# Designing a minibinder for a Vibrio protein-tyrosine-phosphatase

A patch of aromatic side chains bordered by lysines, histidines and acids sets a binder two chemical tasks: it must cover the rings while accommodating the polar groups beside them. The site considered here, on a protein-tyrosine-phosphatase from Vibrio, is such a patch.

The target sequence, which may be one domain of the protein, is: MLVICTGNICRSPYGEYKLRKLFPELTISSAGLDTDINRLVGKRADSVAVRIAEESQIDLRSHRAKQLTEHMLQSNDFILVMEAKHMESICDTFPSIKHKVFMFSHWVGATAIEDPYKRGELNFRLAFTLIDDAAEAWVEKWRTEIS

The 77-residue starting minibinder is: QEEEEEEEEELDELFQEYYEASEEGDEEEKEEAEQKLRRRFRKMKKKARKRPKFRKRLRRKAKMYELLYEAYLKRLN

In silico complex, binder last:
């Protein structure tokens, strides 16, 4: 599973680490659409993200931001995005992977997980709460026998 | 190992076939592809149960494609 947001410093690192905690048997990774152009490659997660994640026993301190590549898209069975515009951008550029791109919030209303970057602690809490609910719904679907 | 790769390719091809038929609105092709996909899920689950050396990986891959299929059905509804 590959989790995508814009910068790979707030939403997708938390989504990655949350899913990895819930899915220890799966390979989970994350990347950003604009990580390189925003000069974020190799940077740590946002300091507010790190602090809020600790409240849920999620340690983001080891995270380093990565730029999304075509190889990452092709090598993952699921591509999970935070907003509809992320889906549109990826699918327009790489139409062959449309069949495996979904909203991170797919099972909990498929609503955007809004960018909390520089919008205050409340917006991080709202985004991370929705990420928590969405990640748990993916685990529930995974546990359910599908015929 | 070569058997595992062949089975993974078959699942990806079947799901791609289903996806394309669904997006084009070809209901006959969609139903045919869906039947093939469901039969493949069942076969892989049986193989995973009976093949202990590769059981864990085969079972995980089959479940991943079943989840992908169910996620797509959710989008349609």
């Amino acid at each position: 599973m590959l989790v995508i947001c814009t910068g790979n410093i707030c939403r997708s690192p938390y989504g990655e680490y949350k899913l990895r905690k819930l899915f220890p048997e799966l390979t989970i990774s994350s990347a950003g659409l604009d990580t390189d152009i925003n000069r974020l490659v190799g940077k740590r997660a946002d300091s507010v993200a790190v602090r809020i994640a600790e409240e849920s026993q999620i340690d983001l301190r080891s995270h380093r931001a990565k730029q999304l590549t075509e190889h990452m898209l092709q090598s993952n069975d699921f591509i999970l995005v935070m907003e509809a515009k992320h889906m549109e951008s990826i699918c327009d550029t790489f139409p062959s992977i449309k069949h495996k791109v979904f909203m991170f919030s797919h099972w909990v209303g498929a609503t955007a997980i809004e960018d909390p970057y520089k919008r205050g602690e409340l917006n991080f809490r709202l985004a991370f709460t929705l990420i928590d609910d969405a990640a748990e719904a993916w685990v529930e679907k995974w546990r359910t026998e599908i015929s | 190992q070569e058997e595992e790769e062949e089975e993974e390719e078959e699942l990806d091809e079947l799901f791609q076939e289903y996806y394309e038929a669904s997006e084009e609105g070809d209901e006959e092709e969609k139903e045919e592809a869906e039947q093939k996909l469901r039969r493949r899920f069942r076969k892989m689950k049986k193989k995973a149960r009976k093949r202990p050396k590769f059981r864990k990986r085969l079972r995980r891959k089959a479940k991943m494609y079943e989840l992908l299929y169910e996620a797509y059905l959710k989008r349609l509804n």

All structures and binding effects described here are inferred by computation, and none has been observed in an experiment.

At the start, the binder's third helix lies across target Phe78, Phe102, Trp138 and Trp142, while its first helix meets the target loop carrying Lys98 and His99. Every mutation is in the binder, and each design is made from, and compared with, the best so far, called the incumbent.

1. What does Y65K do in the third helix? Predicted binding is much weaker, and no reliable pose emerges. Binder Tyr65 only grazes target Asp77, so its contacts do not explain the loss. The ring may support the binder's own structure in a way lysine cannot. The starting design remains the incumbent.

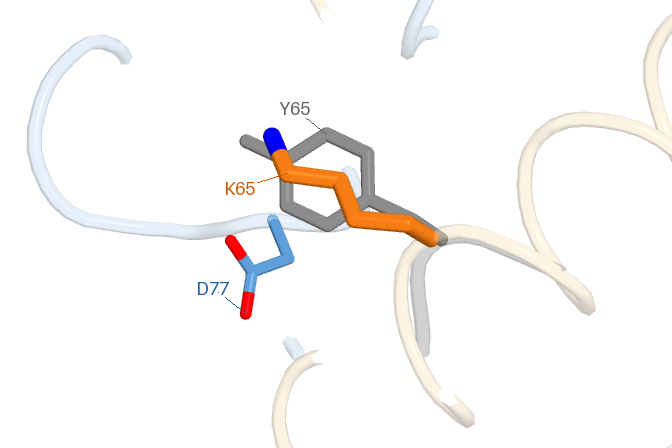
Y65K beside target Asp77, with the old side chain in gray, the new one in orange and the target in blue. Dashes in these pictures mark polar contacts in a single prediction; only those that persist from model to model count as bonds in the text.

2. How does R60L/K74H, also in the third helix, fare? The modelled interaction gets stronger, and this design becomes the incumbent. Leu60 gives up arginine's hydrogen bond to the backbone of target Glu25 and its contact with Leu26, and rests against Glu25 and Trp142. His74 keeps lysine's contact with target Trp107 but leaves His106. Elsewhere, binder Asp12 and Gln16 gain hydrogen bonds to target His99 and the Ser96 backbone, respectively. Less charge beside the tryptophans may help, though neither mutation can be credited alone.

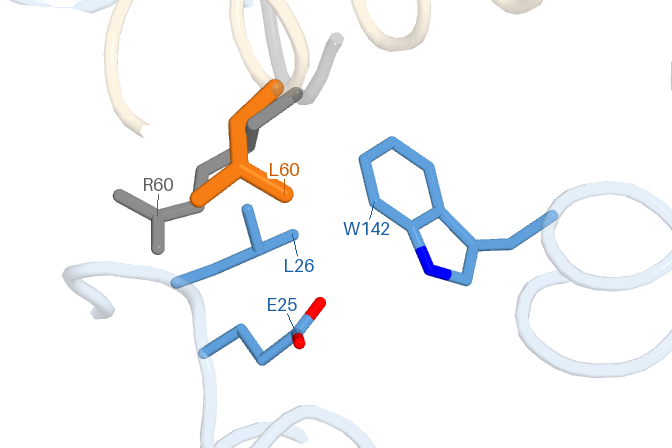
R60L with target Glu25, Leu26 and Trp142.

3. What happens with K61R/M64I? The pair is expected to reduce affinity and is dropped. Arg61 preserves lysine's salt bridge to target Asp77, but not its packing there. Ile64 still touches target Leu26, Asp77 and Trp142, yet no longer reaches Met1 and Phe78 as the longer methionine does. Binder Gln16 also loses its hold on the target. Thinner packing is a plausible cause.

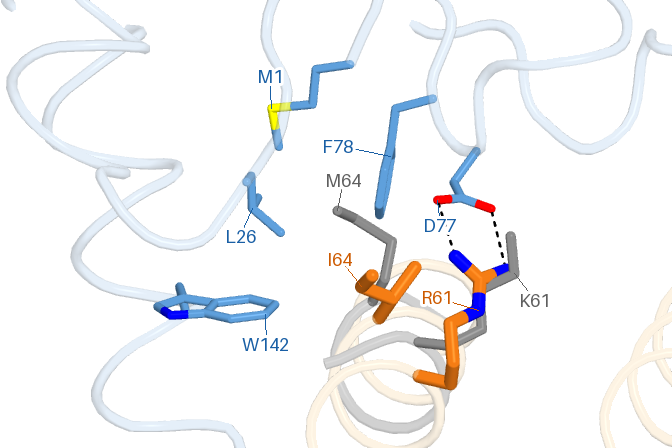
K61R/M64I with target Met1, Leu26, Asp77, Phe78 and Trp142.

4. What about L11V/Q16S/L67F, spanning the first and third helices? Predicted binding is far weaker, with no dependable pose, so the incumbent stays. Binder Leu11 has no steady target contact, Gln16 engages target Ser96 and His99, and Leu67 sits against target Phe78, Trp138 and Lys141. This design cannot tell us which mutation is responsible.

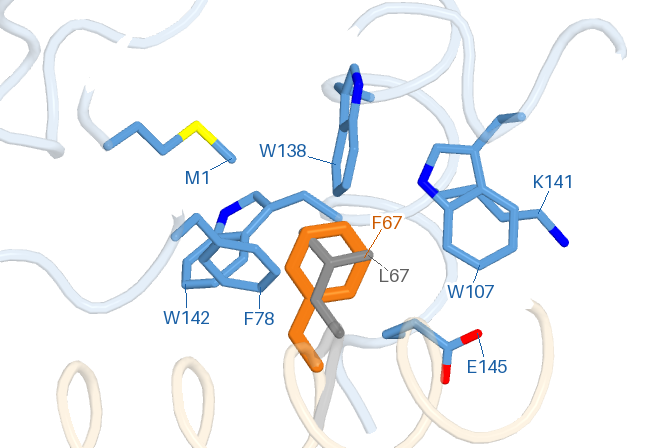
L67F with target residues including Phe78, Trp138, Lys141 and Trp142.

5. How does Y19H affect the first helix's part in the interface? The modelled interaction gets much weaker, the binder cannot be placed with confidence, and the mutation is discarded. Tyr19 lies against target Lys98 and His99. Histidine's smaller, more polar ring probably covers that loop less well.

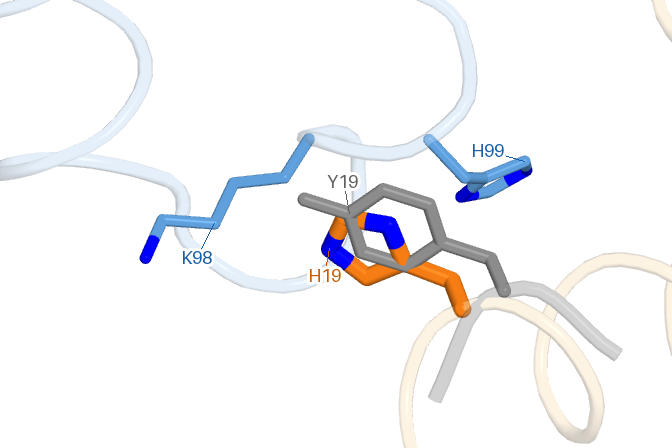
Y19H with target Lys98 and His99.

6. What does L67F do alone? It is expected to reduce affinity sharply, again without a reliable pose, and the incumbent is unchanged. This mutation is therefore enough to account for design 4. Leucine fits against target Phe78, Trp138 and Lys141, and a larger, rigid ring may be hard to accommodate among the binder's present side chains.

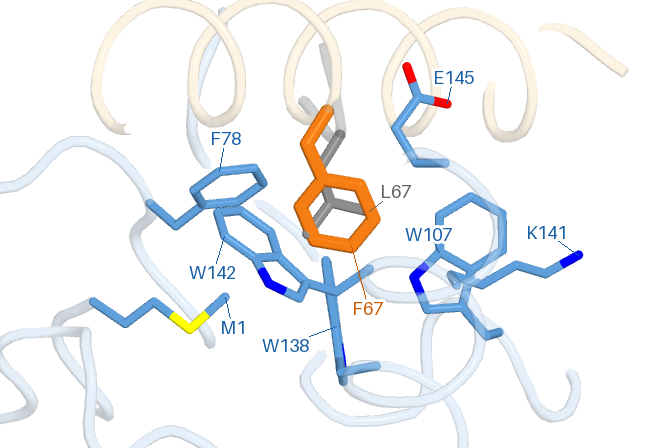
L67F with target residues including Phe78, Trp107, Trp138 and Trp142.

7. And M64I/L67F/Y72L, all in the third helix? Predicted binding is stronger, making this the new incumbent. Phe67 retains leucine's partners and adds target Trp142. Ile64 withdraws from target Met1 and Phe78, while Leu72 keeps tyrosine's contact with Phe102 and adds His99. Binder His74 gains a hydrogen bond to target His106. Ile64, about a helical turn from Phe67, may leave room for the ring, although Leu72 could matter too. Mutations from losing designs can evidently succeed in different company.

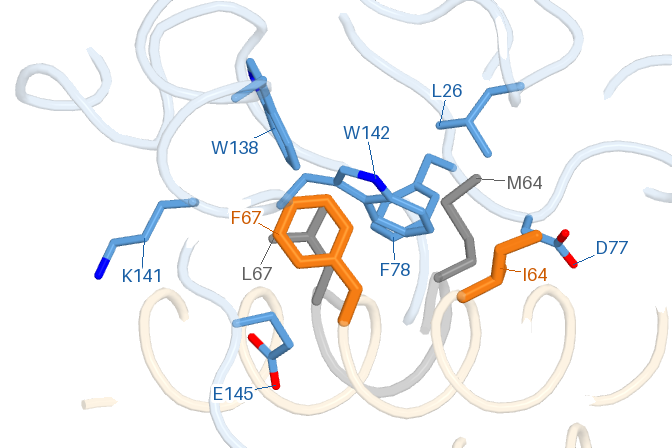
M64I/L67F with target residues including Leu26, Phe78, Trp138 and Trp142.

8. What comes of F67Y, which adds a hydroxyl to that ring? The modelled interaction gets far weaker, so phenylalanine stays. Tyr67 keeps the old contacts, reaches target Phe23 and forms a hydrogen bond to the Trp138 backbone. Those additions do not explain a loss. One possibility is that burying a hydroxyl among these rings costs more than its hydrogen bond repays.

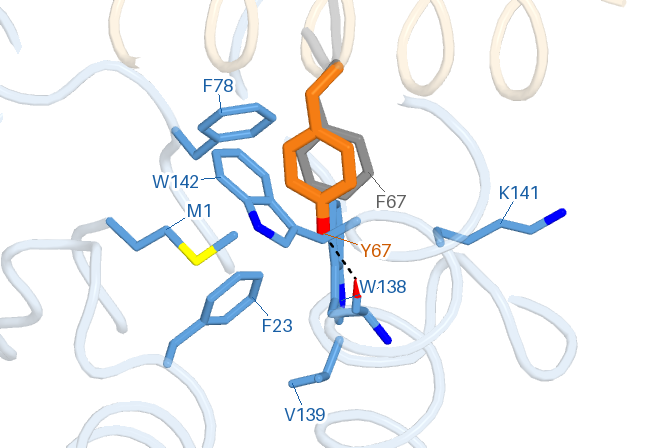
F67Y with target residues including Phe23, Phe78, Trp138 and Trp142.

9. How does the first helix take F15L? Predicted binding is weaker, and the mutation is left behind. Both side chains lie against target His99, so the partner is unchanged. A flat phenyl ring may simply cover the imidazole better than a branched leucine does.

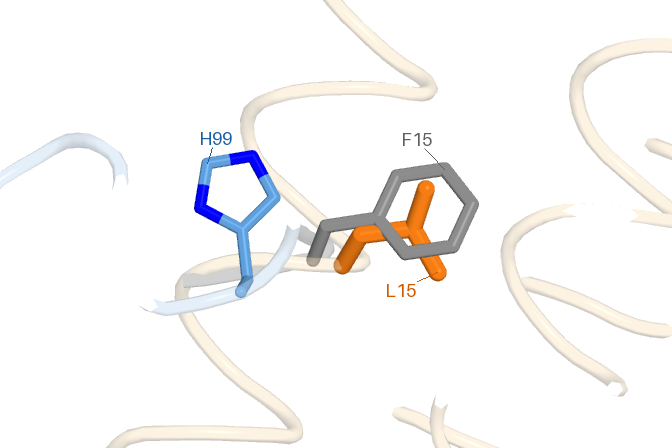
F15L with target His99.

10. What is the effect of K61R by itself? It is expected to enhance affinity and joins the incumbent. By this stage binder Lys61 has no steady target contact, and arginine restores the salt bridge to target Asp77. Its long side chain and broad guanidinium group are well suited to a carboxylate. The loss in design 3 may thus reflect M64I, or the different surroundings there.

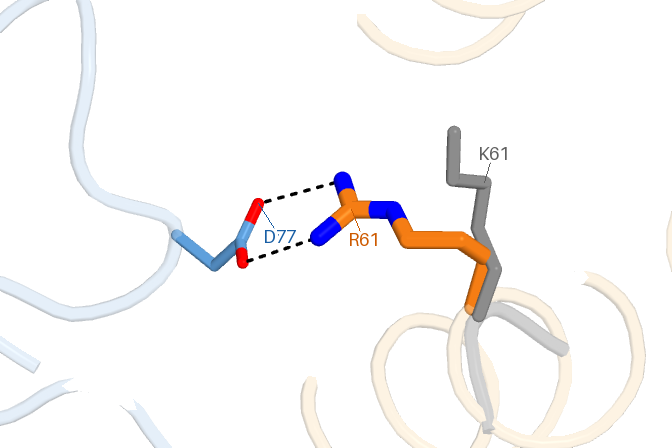
K61R with target Asp77.

11. Where does L68S lead? Predicted binding falls steeply, no convincing pose is found, and leucine is retained. Leu68 nestles against target Lys100 and the strand residues Phe78 and Phe102. Small, polar serine would probably leave this hydrophobic surface poorly covered.

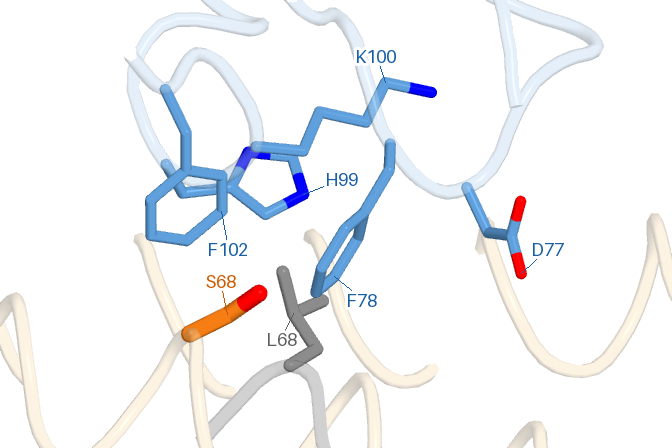
L68S with target residues including Phe78, Lys100 and Phe102.

12. What does Q16S/F54A change? The modelled interaction is about as strong as before, and the incumbent stands. Ser16 trades glutamine's packing against target Ser96 and His99 for a hydrogen bond to His99, perhaps an even exchange. Binder position 54, in a loop, has no steady target contact with either side chain.

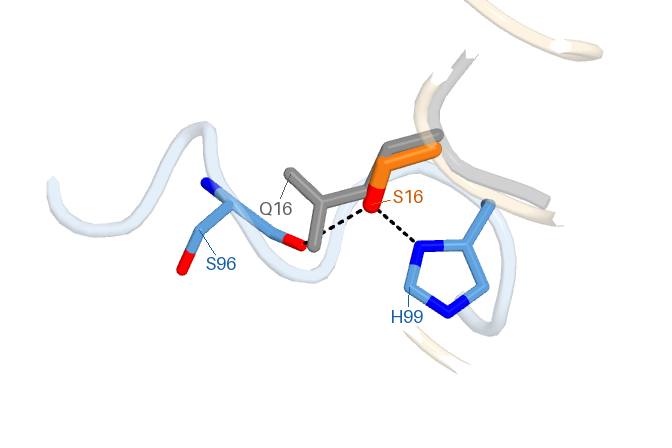
Q16S with target Ser96 and His99.

13. How about D12V in the first helix? Expected affinity is essentially unchanged, so the mutation is not adopted. Valine cannot make aspartate's hydrogen bond to target His99 and only brushes it, while binder Gln16 loses contact with Ser96 and His99. These polar contacts seem to contribute little on balance.

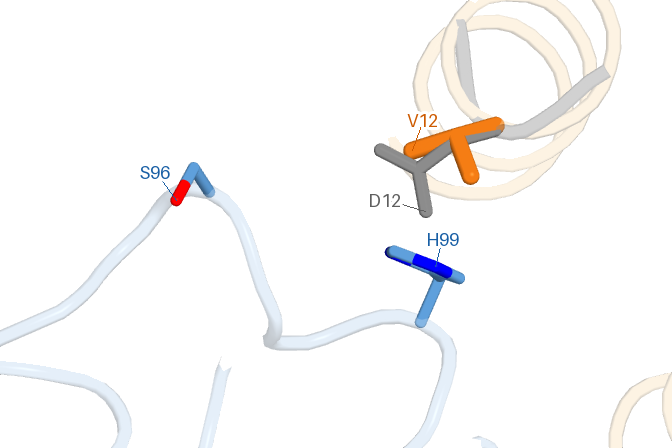
D12V with target Ser96 and His99.

14. What follows from R61I? The modelled interaction gets much weaker and the pose becomes uncertain, so Arg61 remains. Isoleucine cannot form the salt bridge and would put a hydrocarbon beside the charge of target Asp77. Since design 7 manages with a lysine that makes no steady bridge, the loss of positive charge or the branched shape may matter as well.

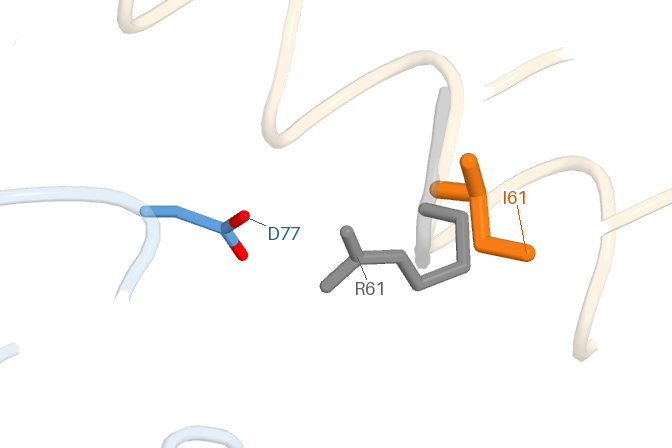
R61I with target Asp77.

15. How do Q16S/Y19H perform together? Predicted binding is weaker, and neither is kept. His19 still lies against target Lys98 and His99, but Ser16 makes only glancing contact with Ser96 and His99, and binder Asp12 loses its hydrogen bond. Designs 5 and 12 make Y19H the likelier cause, although this time the complex keeps a pose.

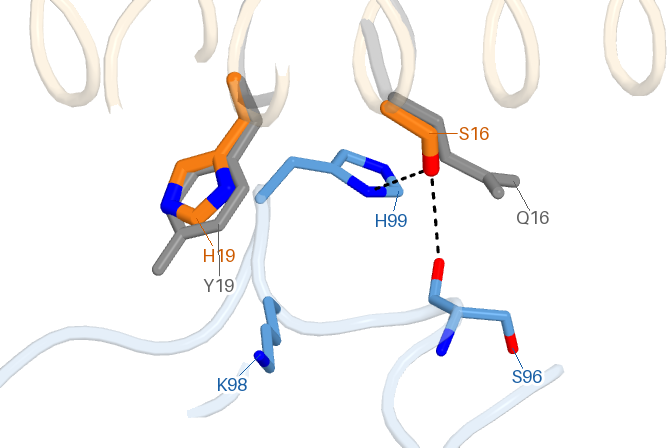
Q16S/Y19H with target Ser96, Lys98 and His99.

16. What is the result of Y19D/K63F/A71D? The set is expected to reduce affinity greatly, yields no trustworthy pose and is dropped. In the incumbent, Tyr19 covers target Lys98 and His99, Lys63 packs against Trp142 and hydrogen-bonds to its backbone, and Ala71 sits against Phe102 and Trp138. Losing the tyrosine ring, losing lysine's amine or placing an acid against aromatic rings could each be costly.

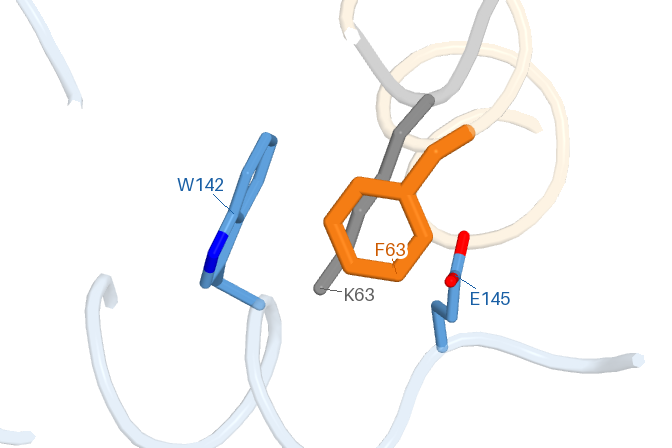
K63F with target Trp142 and Glu145, with the variant laid onto the earlier design's pose.

17. What does A71Q/L72M do in the third helix? Predicted binding stays about level, and the incumbent holds. Gln71 keeps target Phe102 but loses alanine's contact with Trp138 and its backbone hydrogen bond to His106. Met72 has no steady contact, whereas leucine touches target His99 and Phe102. Binder Asp12 and Gln16 pick up packing against target His99 and Pro95, respectively, so a shifted pose may offset the losses.

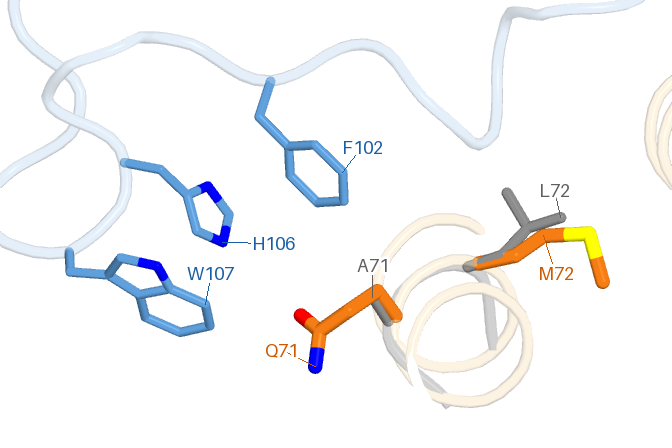
A71Q/L72M with target Phe102, His106 and Trp107, with the old binder laid onto the new pose.

18. And A71E, at the same position? The modelled interaction gets far weaker, with no credible pose, so alanine stays. Glutamate is close in size to the glutamine tolerated alongside L72M, which argues against bulk alone. Negative charge beside target Phe102 and Trp138 is the likelier problem, consistent with the aspartate in design 16.

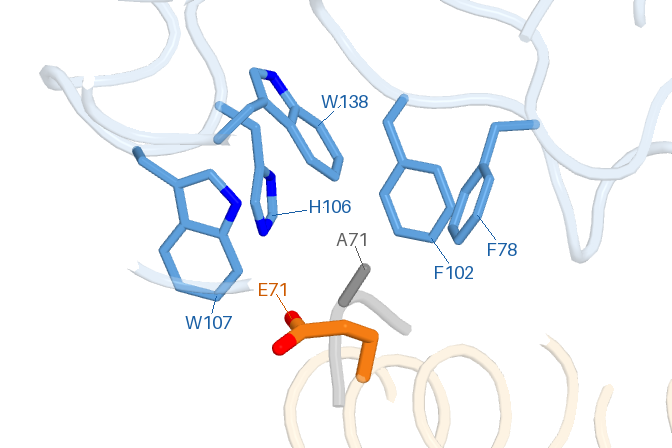
A71E with target residues including Phe102, His106, Trp107 and Trp138.

19. What does the charge reversal E70K bring? Expected affinity hardly moves, and the mutation is not carried forward. Glutamate and lysine both rest against target Ile146. That contact probably uses the hydrocarbon part of either side chain, leaving the sign of the charge unimportant.

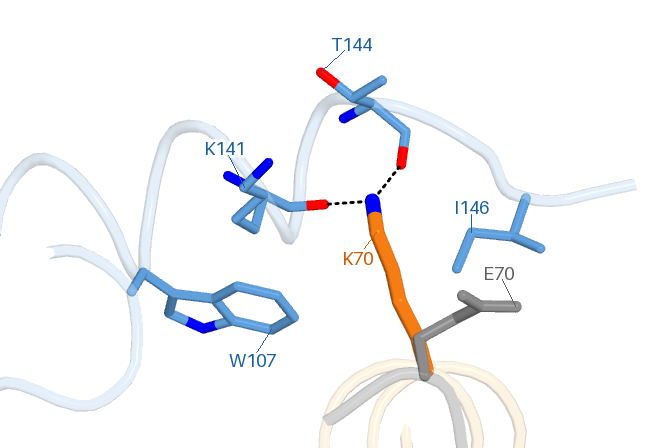
E70K with target Trp107, Lys141, Thr144 and Ile146.

The best design overall is design 10, which carries R60L/K61R/M64I/L67F/Y72L/K74H. Its modelled interface is confident, and its predicted binding is far stronger than that of the starting design.

Its sequence is: QEEEEEEEEELDELFQEYYEASEEGDEEEKEEAEQKLRRRFRKMKKKARKRPKFRKRLRLRAKIYEFLYEALLHRLN

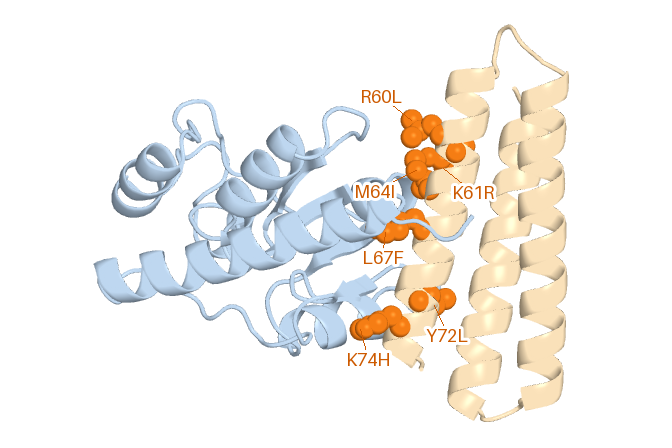
The final complex, with the target in pale blue, the binder in pale orange and side chains that differ from the start as orange spheres.

For this target, the predictions favor a nonpolar core on the binder's third helix. Phe67 covers target Phe78, Trp138 and Trp142, and Leu68 covers Phe78 and Phe102. Phenylalanine at 67 is favored only as part of a set with Ile64 and Leu72, so these positions are best designed together. Position 71 suits an uncharged residue such as alanine.

Around that core, the predictions favor Arg61 opposite target Asp77, and the pair Leu60 and His74 beside target Trp142 and Trp107. On the first helix, they favor the aromatic Phe15 and Tyr19 against the target's His99 loop. Binder Tyr65 is also worth keeping, despite its scant contact. Binder positions 12, 16, 54 and 70 appear more forgiving.

The changes to avoid, according to the predictions, are a hydroxyl on the ring at 67, a small polar residue at 68, an acid at 71, isoleucine in place of the positive charge at 61, lysine at 65, and smaller replacements for the rings at 15 and 19.